The target is 7,8-dihydroneopterin aldolase from Deinococcus, an enzyme of folate biosynthesis.

Target sequence: MPGASGGPLKSRGGDVSPVSGSLGYVRGMTSRPGKVVLAGLEFHARHGVYEEELRFGARFVVDLDLEWDFTHLSDHIDATVNYALVYESVRHEVTEKHFKLIEMLAERIAARILQEHSRLARVTVRVHKPHAPIPGIFRDVYAEVIREQVGTPGQDAAQESRAG

The site on the target combines a helical stretch (Glu52, Glu53, Arg55 and Phe56), strand residues (His44, Ala58 and Arg59) and loops. The loops supply Tyr50, Gly57, His131 and a largely hydrophobic run from Pro133 to Phe138.

The binder is a 68-residue minibinder that starts from this sequence: GRARRAARRQLRDNVLHMRGRRRAAAREGRGEEYSDEVADEYMAYLRQPYIQSLSEEDFDEFRRLLLQ

All structures and binding effects here are computed rather than measured, so they may be mistaken. Each variant is compared with the template, meaning the best design so far. The first template is the starting design, which has no reliable modelled position on the target.

What does N14T do in the binder's first helix?

Prediction: The variant is inferior by the score and is dropped. Threonine's branched side chain generally suits helices poorly, but neither design docks convincingly, so contacts cannot explain the result.

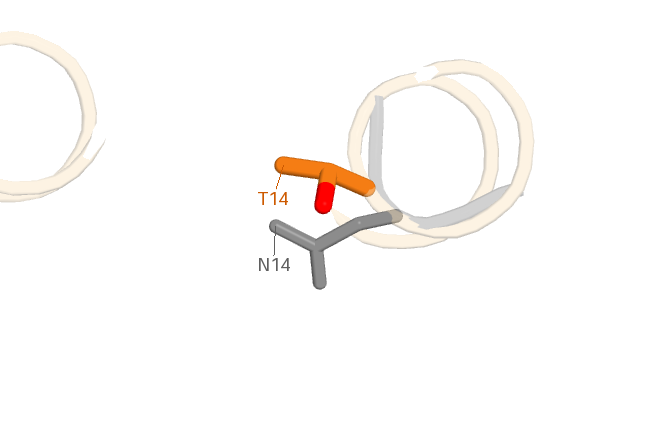
N14T with the old binder laid onto the new pose, the old side chain gray and the new one orange; target residues, blue in close-ups, are too distant to appear here. Dashes in these pictures mark polar contacts in a single prediction; a bond that most other predictions lack is treated as absent in the text.

How does D13Q, one position earlier, compare?

Prediction: By the score, it is about level with the template, which keeps Asp13. Replacing the negative charge with a neutral amide leaves the binder's placement uncertain.

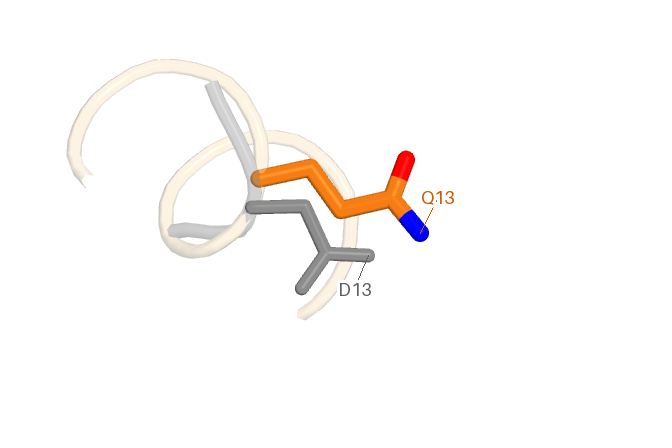
D13Q in an overlay of the two binders, with no target residue near enough to draw.

What about A24R, farther along the first helix?

Prediction: This mutation is inferior by the score, so Ala24 stays. A long, positive side chain replaces a methyl group, with no dependable pose to show whether it finds a partner.

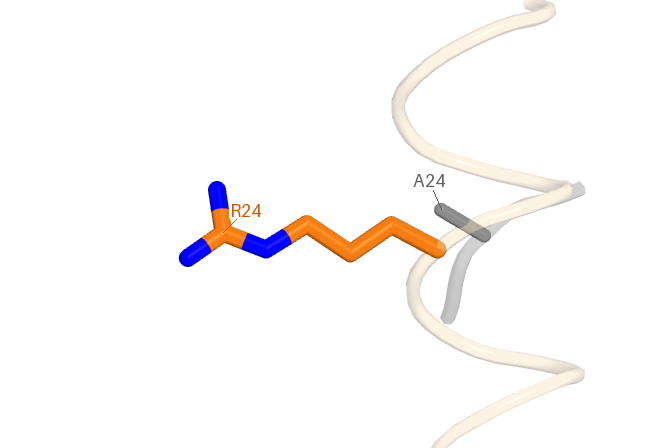
A24R with the binders overlaid and no target residue in range.

Does R4Y, near the binder's N-terminus, make a difference?

Prediction: The score rates it inferior, and Arg4 is retained. Trading a positive charge for an aromatic ring does not settle where the binder sits.

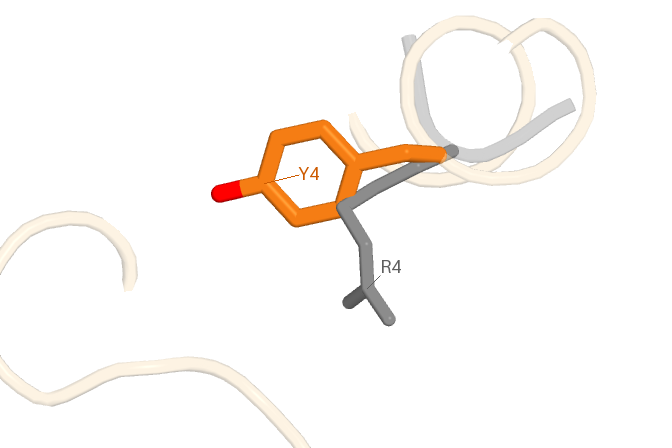
An overlay at R4Y, with no target residue close by.

What happens with L11F in the first helix?

Prediction: Phenylalanine is inferior to leucine by the score and is not adopted. The side chain stays hydrophobic and grows bulkier, while the docking remains too uncertain to interpret.

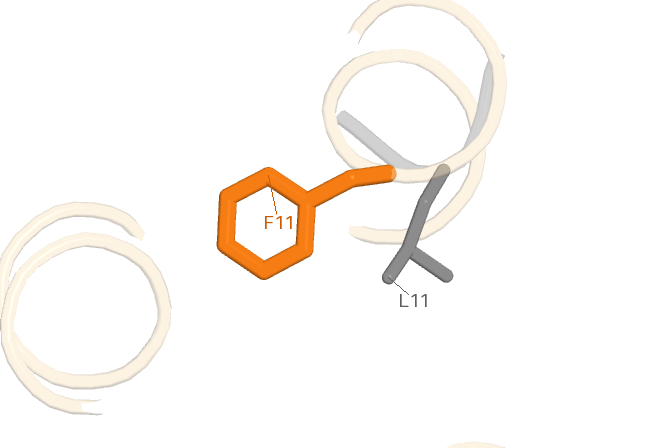
L11F in overlay, without nearby target residues.

How does the binder's loop take Y34Q?

Prediction: The result is inferior by the score, and the template keeps Tyr34. A flexible amide replaces the ring, but there is no trustworthy interface in which to look for a cause.

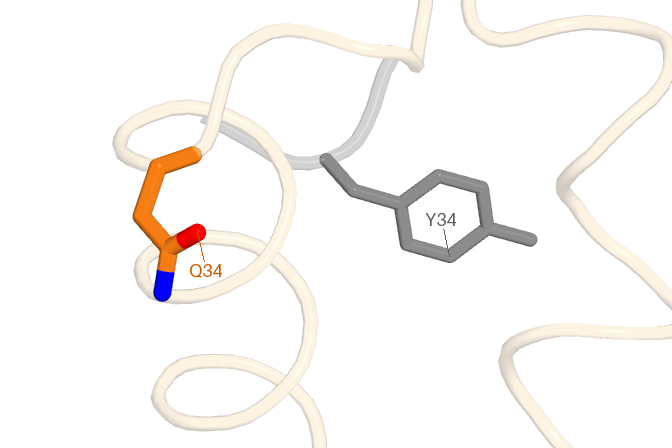
The overlaid binders at Y34Q, with no target residue close enough to show.

What comes of Q10L in the first helix?

Prediction: By the score, the variant is inferior and is set aside. Leucine gives up glutamine's side-chain hydrogen bonding, though neither binder is placed well enough to tell whether that is the reason.

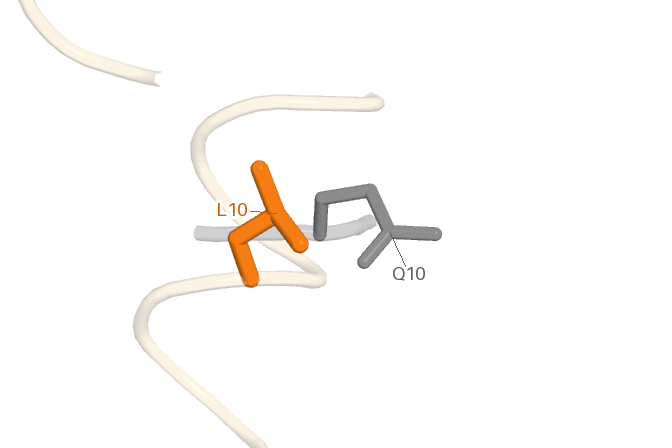
Q10L in overlay, with the target out of range.

And H17W, in the middle of that helix?

Prediction: The two designs are roughly tied by the score, so His17 stays. The larger ring leaves the pose unresolved, which means the tie says little about what this position needs in a formed interface.

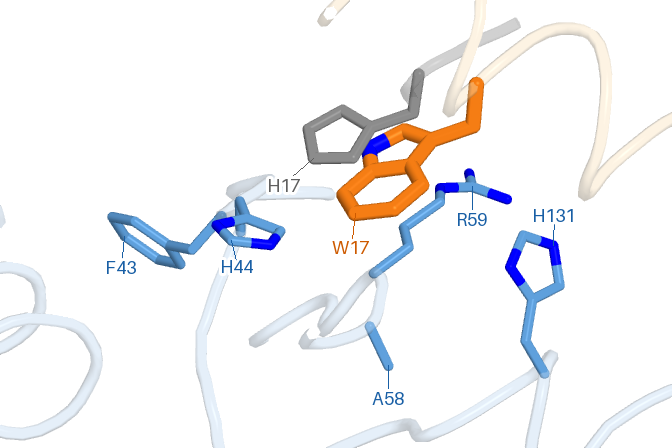
H17W with target Phe43, His44, Ala58, Arg59 and His131.

How does Q10E fare?

Prediction: It is inferior by the score, and Gln10 remains. Glutamate has nearly the shape of glutamine but carries a negative charge. With the docking still in doubt, no particular contact can be blamed.

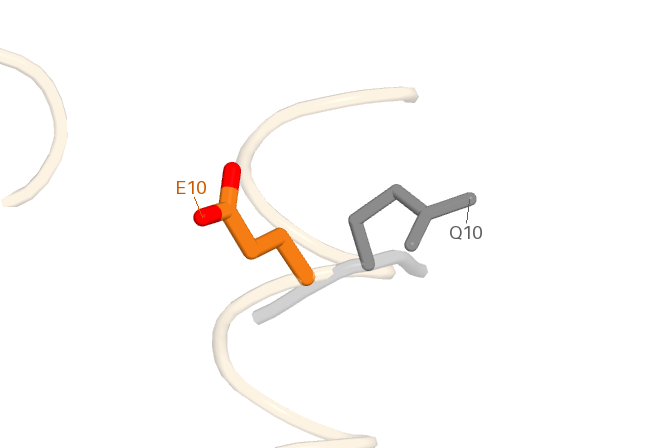
An overlay at Q10E, with no neighboring target residue to draw.

What does P49F do in the binder's second helix?

Prediction: This variant is far superior by the score and becomes the template. The binder now takes a well-defined modelled pose, with Phe49 lying against target Pro133, Ile134 and Pro135.

An aromatic ring is a natural partner for proline rings and an aliphatic side chain, so it plausibly anchors the binder on this loop. Removing a proline may also help the helix, and this mutation cannot separate the two effects.

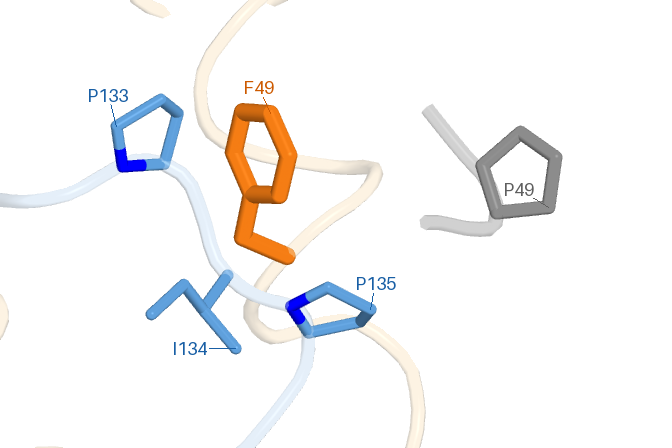
P49F in overlay, beside target Pro133, Ile134 and Pro135.

What follows from Y45R, one helical turn away?

Prediction: The score places it far below the template, and this inferior variant is discarded. Binder Tyr45 rests against target Glu52 and Phe56, whereas with arginine the whole binder loses its reliable placement. Although arginine could in principle pair with the glutamate, this patch seems to need the broad face of a ring.

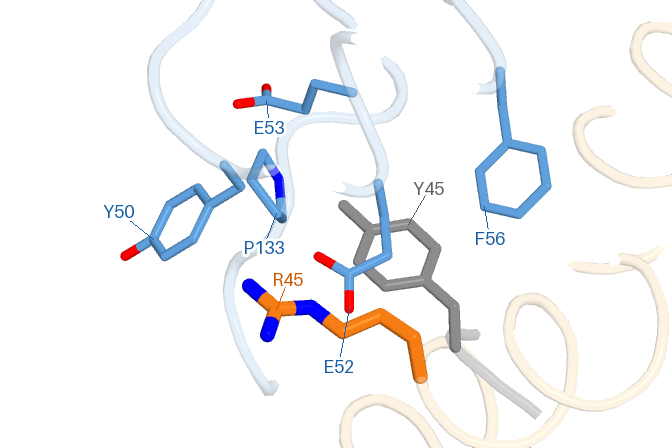
Y45R with target Tyr50, Glu52, Glu53, Phe56 and Pro133.

Back in the first helix, how does A7N compare?

Prediction: Asparagine is inferior by the score, so Ala7 is kept. The alanine touches target Ile137, while the asparagine sits against target Phe138 and hydrogen bonds to its backbone.

The pose also shifts. Binder Arg4 and Ala6 pick up target Ile137 and Arg139, respectively, and binder Gln10 moves its hydrogen bond from the target's Phe138 backbone to Arg59. Binder Asp13 loses both its salt bridge to target Arg59 and its hydrogen bond to target His131. The new contacts apparently do not repay those losses.

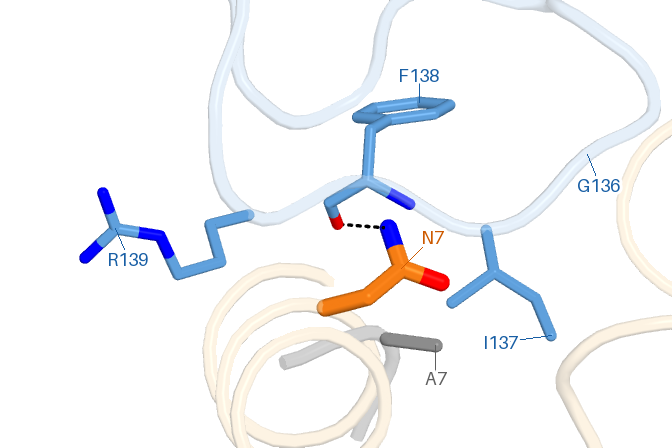
A7N in overlay, with target Gly136, Ile137, Phe138 and Arg139.

What is the effect of N14D?

Prediction: It is far inferior by the score and is not carried forward. Either side chain contacts target His131, and binder His17 gains a contact with target Ala58, but binder Asp13 loses its links to target Arg59 and His131. A second negative charge right beside Asp13 may upset that polar network.

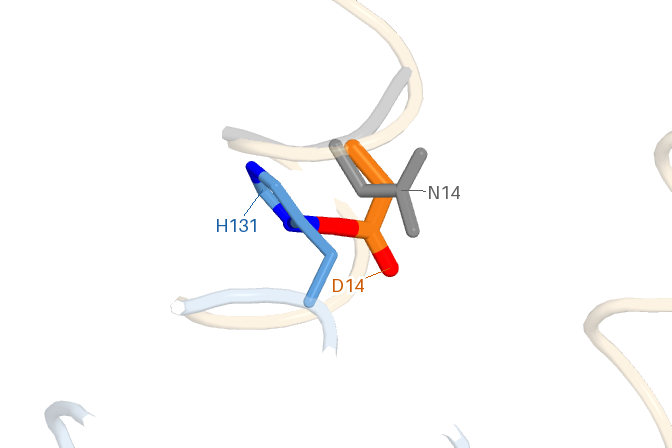
N14D next to target His131.

How does the interface respond to H17Q?

Prediction: By the score, glutamine is far inferior, and the template is unchanged. Binder His17 nestles against target His44 and Arg59, hydrogen bonding to the former and to the backbone of the latter. Glutamine keeps only the packing against Arg59.

Binder Asp13 again loses both its links, despite a new hydrogen bond from binder Arg21 to target His44. Histidine's rigid ring, with two nitrogens, probably holds this region in register.

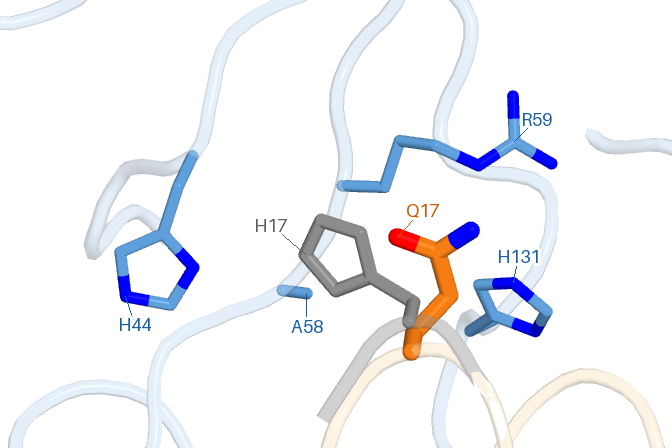
H17Q among target His44, Ala58, Arg59 and His131.

Does Y42F matter in the second helix?

Prediction: The score is essentially unchanged, and Tyr42 stays. Both rings lie against target Phe56, which suggests that the ring does the work and the hydroxyl adds little.

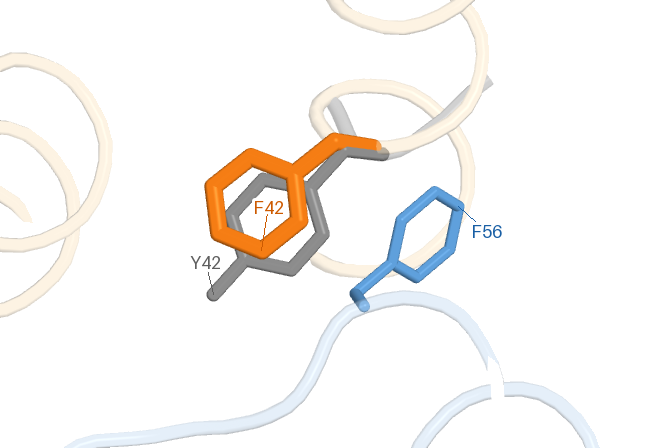
Y42F beside target Phe56.

Where does H17N land?

Prediction: This variant is far inferior by the score, so His17 is retained. Asparagine only grazes target His44, Ala58, Arg59 and His131, making neither of histidine's hydrogen bonds, and binder Asp13 loses its bond to target His131. Neither a short nor a long amide seems able to reproduce the ring's fit.

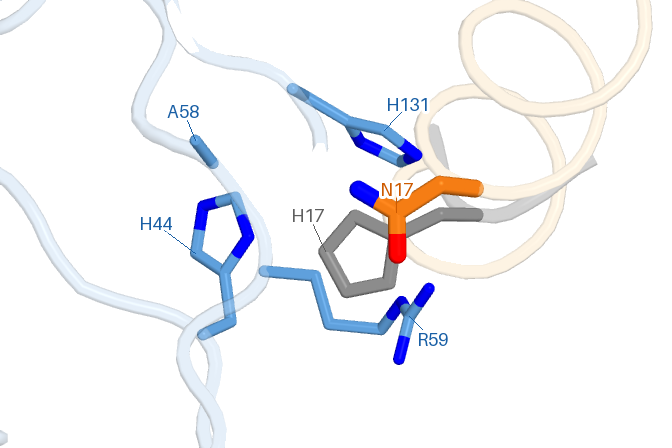
H17N with target His44, Ala58, Arg59 and His131.

What does N14Q bring about?

Prediction: Glutamine is superior by the score and joins Phe49 in the template. Like asparagine, it leans on target His131. The contact changes lie elsewhere: binder Gln10 gains a hydrogen bond to the backbone of target Gly136, and binder His17 reaches target Ala58.

The Ala58 contact also appears with N14D, so it is unlikely to suffice alone. Glutamine may suit this position because it is neutral and more comfortable in a helix than asparagine, aspartate or threonine.

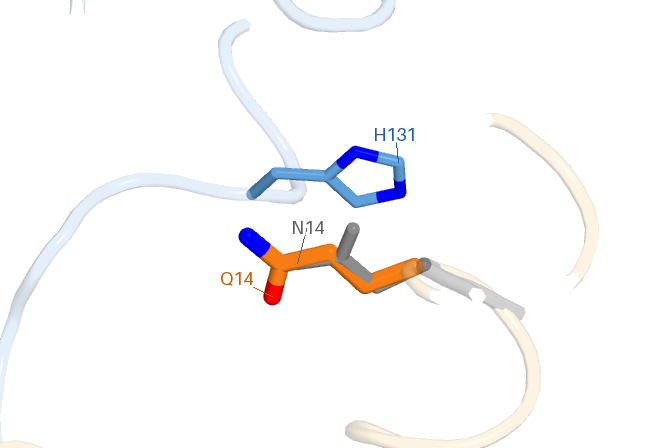
N14Q alongside target His131.

What happens with R21V in the first helix?

Prediction: Variant and template are comparable by the score, and Arg21 stays. Valine keeps the contact with target His44, while binder Tyr34 gains a hydrogen bond to target Arg46. Arginine's length and charge therefore look dispensable here.

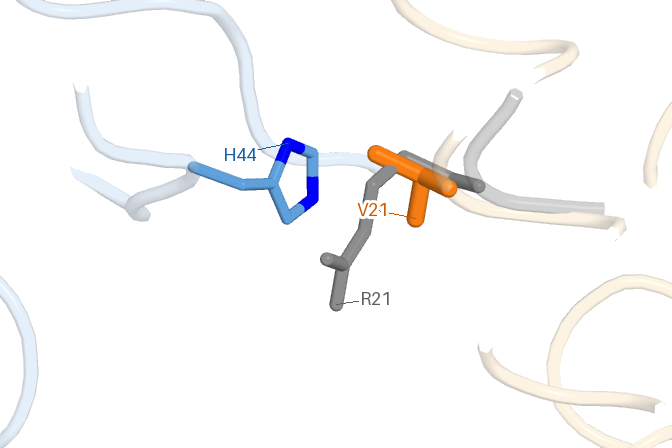
R21V beside target His44.

How does S53F fare in the loop after the binder's second helix?

Prediction: The mutation is superior by the score and enters the template. Serine merely brushes target Ile137, whereas phenylalanine lies across Gly136 and Ile137. Binder Gln52 also gains a hydrogen bond to the backbone of target Pro135. The ring likely extends the hydrophobic contact that binder Phe49 makes with the same loop.

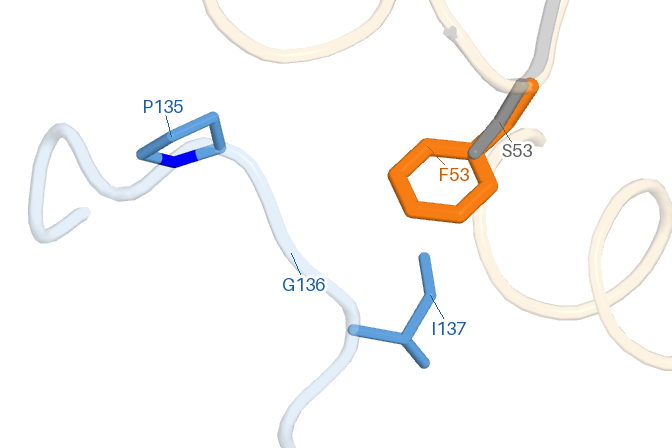
S53F with target Pro135, Gly136 and Ile137.

The best design overall carries N14Q, P49F and S53F. It is far superior to the start by the score, and its interface is predicted with confidence.

Final sequence: GRARRAARRQLRDQVLHMRGRRRAAAREGRGEEYSDEVADEYMAYLRQFYIQFLSEEDFDEFRRLLLQ

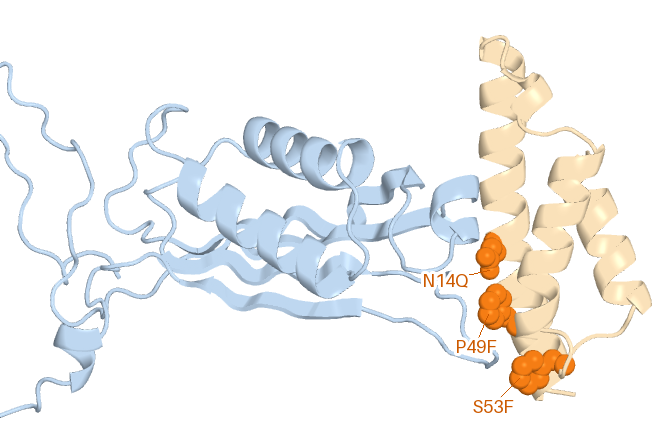
The final complex, with the target pale blue, the binder pale orange and the side chains from N14Q, P49F and S53F as orange spheres.

So what does this target want from a binder? The predictions favor aromatic side chains on its hydrophobic surfaces. Binder Phe49 and Phe53 cover the target loop from Pro133 to Ile137, and binder Tyr45 meets target Tyr50 and Glu52 in the final model. Target Phe56 is met by binder Met18, Val38 and Tyr42, where phenylalanine serves about equally at position 42.

They also favor a precise polar network. Binder His17 hydrogen bonds to target His44 and the Arg59 backbone, binder Asp13 pairs with target Arg59 and His131, and a neutral glutamine is the preferred neighbor at position 14. Binder Gln10 and Gln52 hydrogen bond to the target loop's backbone, and binder Glu41 forms a salt bridge with target Arg55, although no variant isolates the value of these contacts. Binder position 21 accepts either arginine or valine.

The predictions argue against proline at binder position 49, arginine at 45, an amide at 17, a negative charge at 14 and asparagine in place of the small Ala7. An added contact appears to be a poor trade when it pulls the binder's Asp13 and His17 network apart.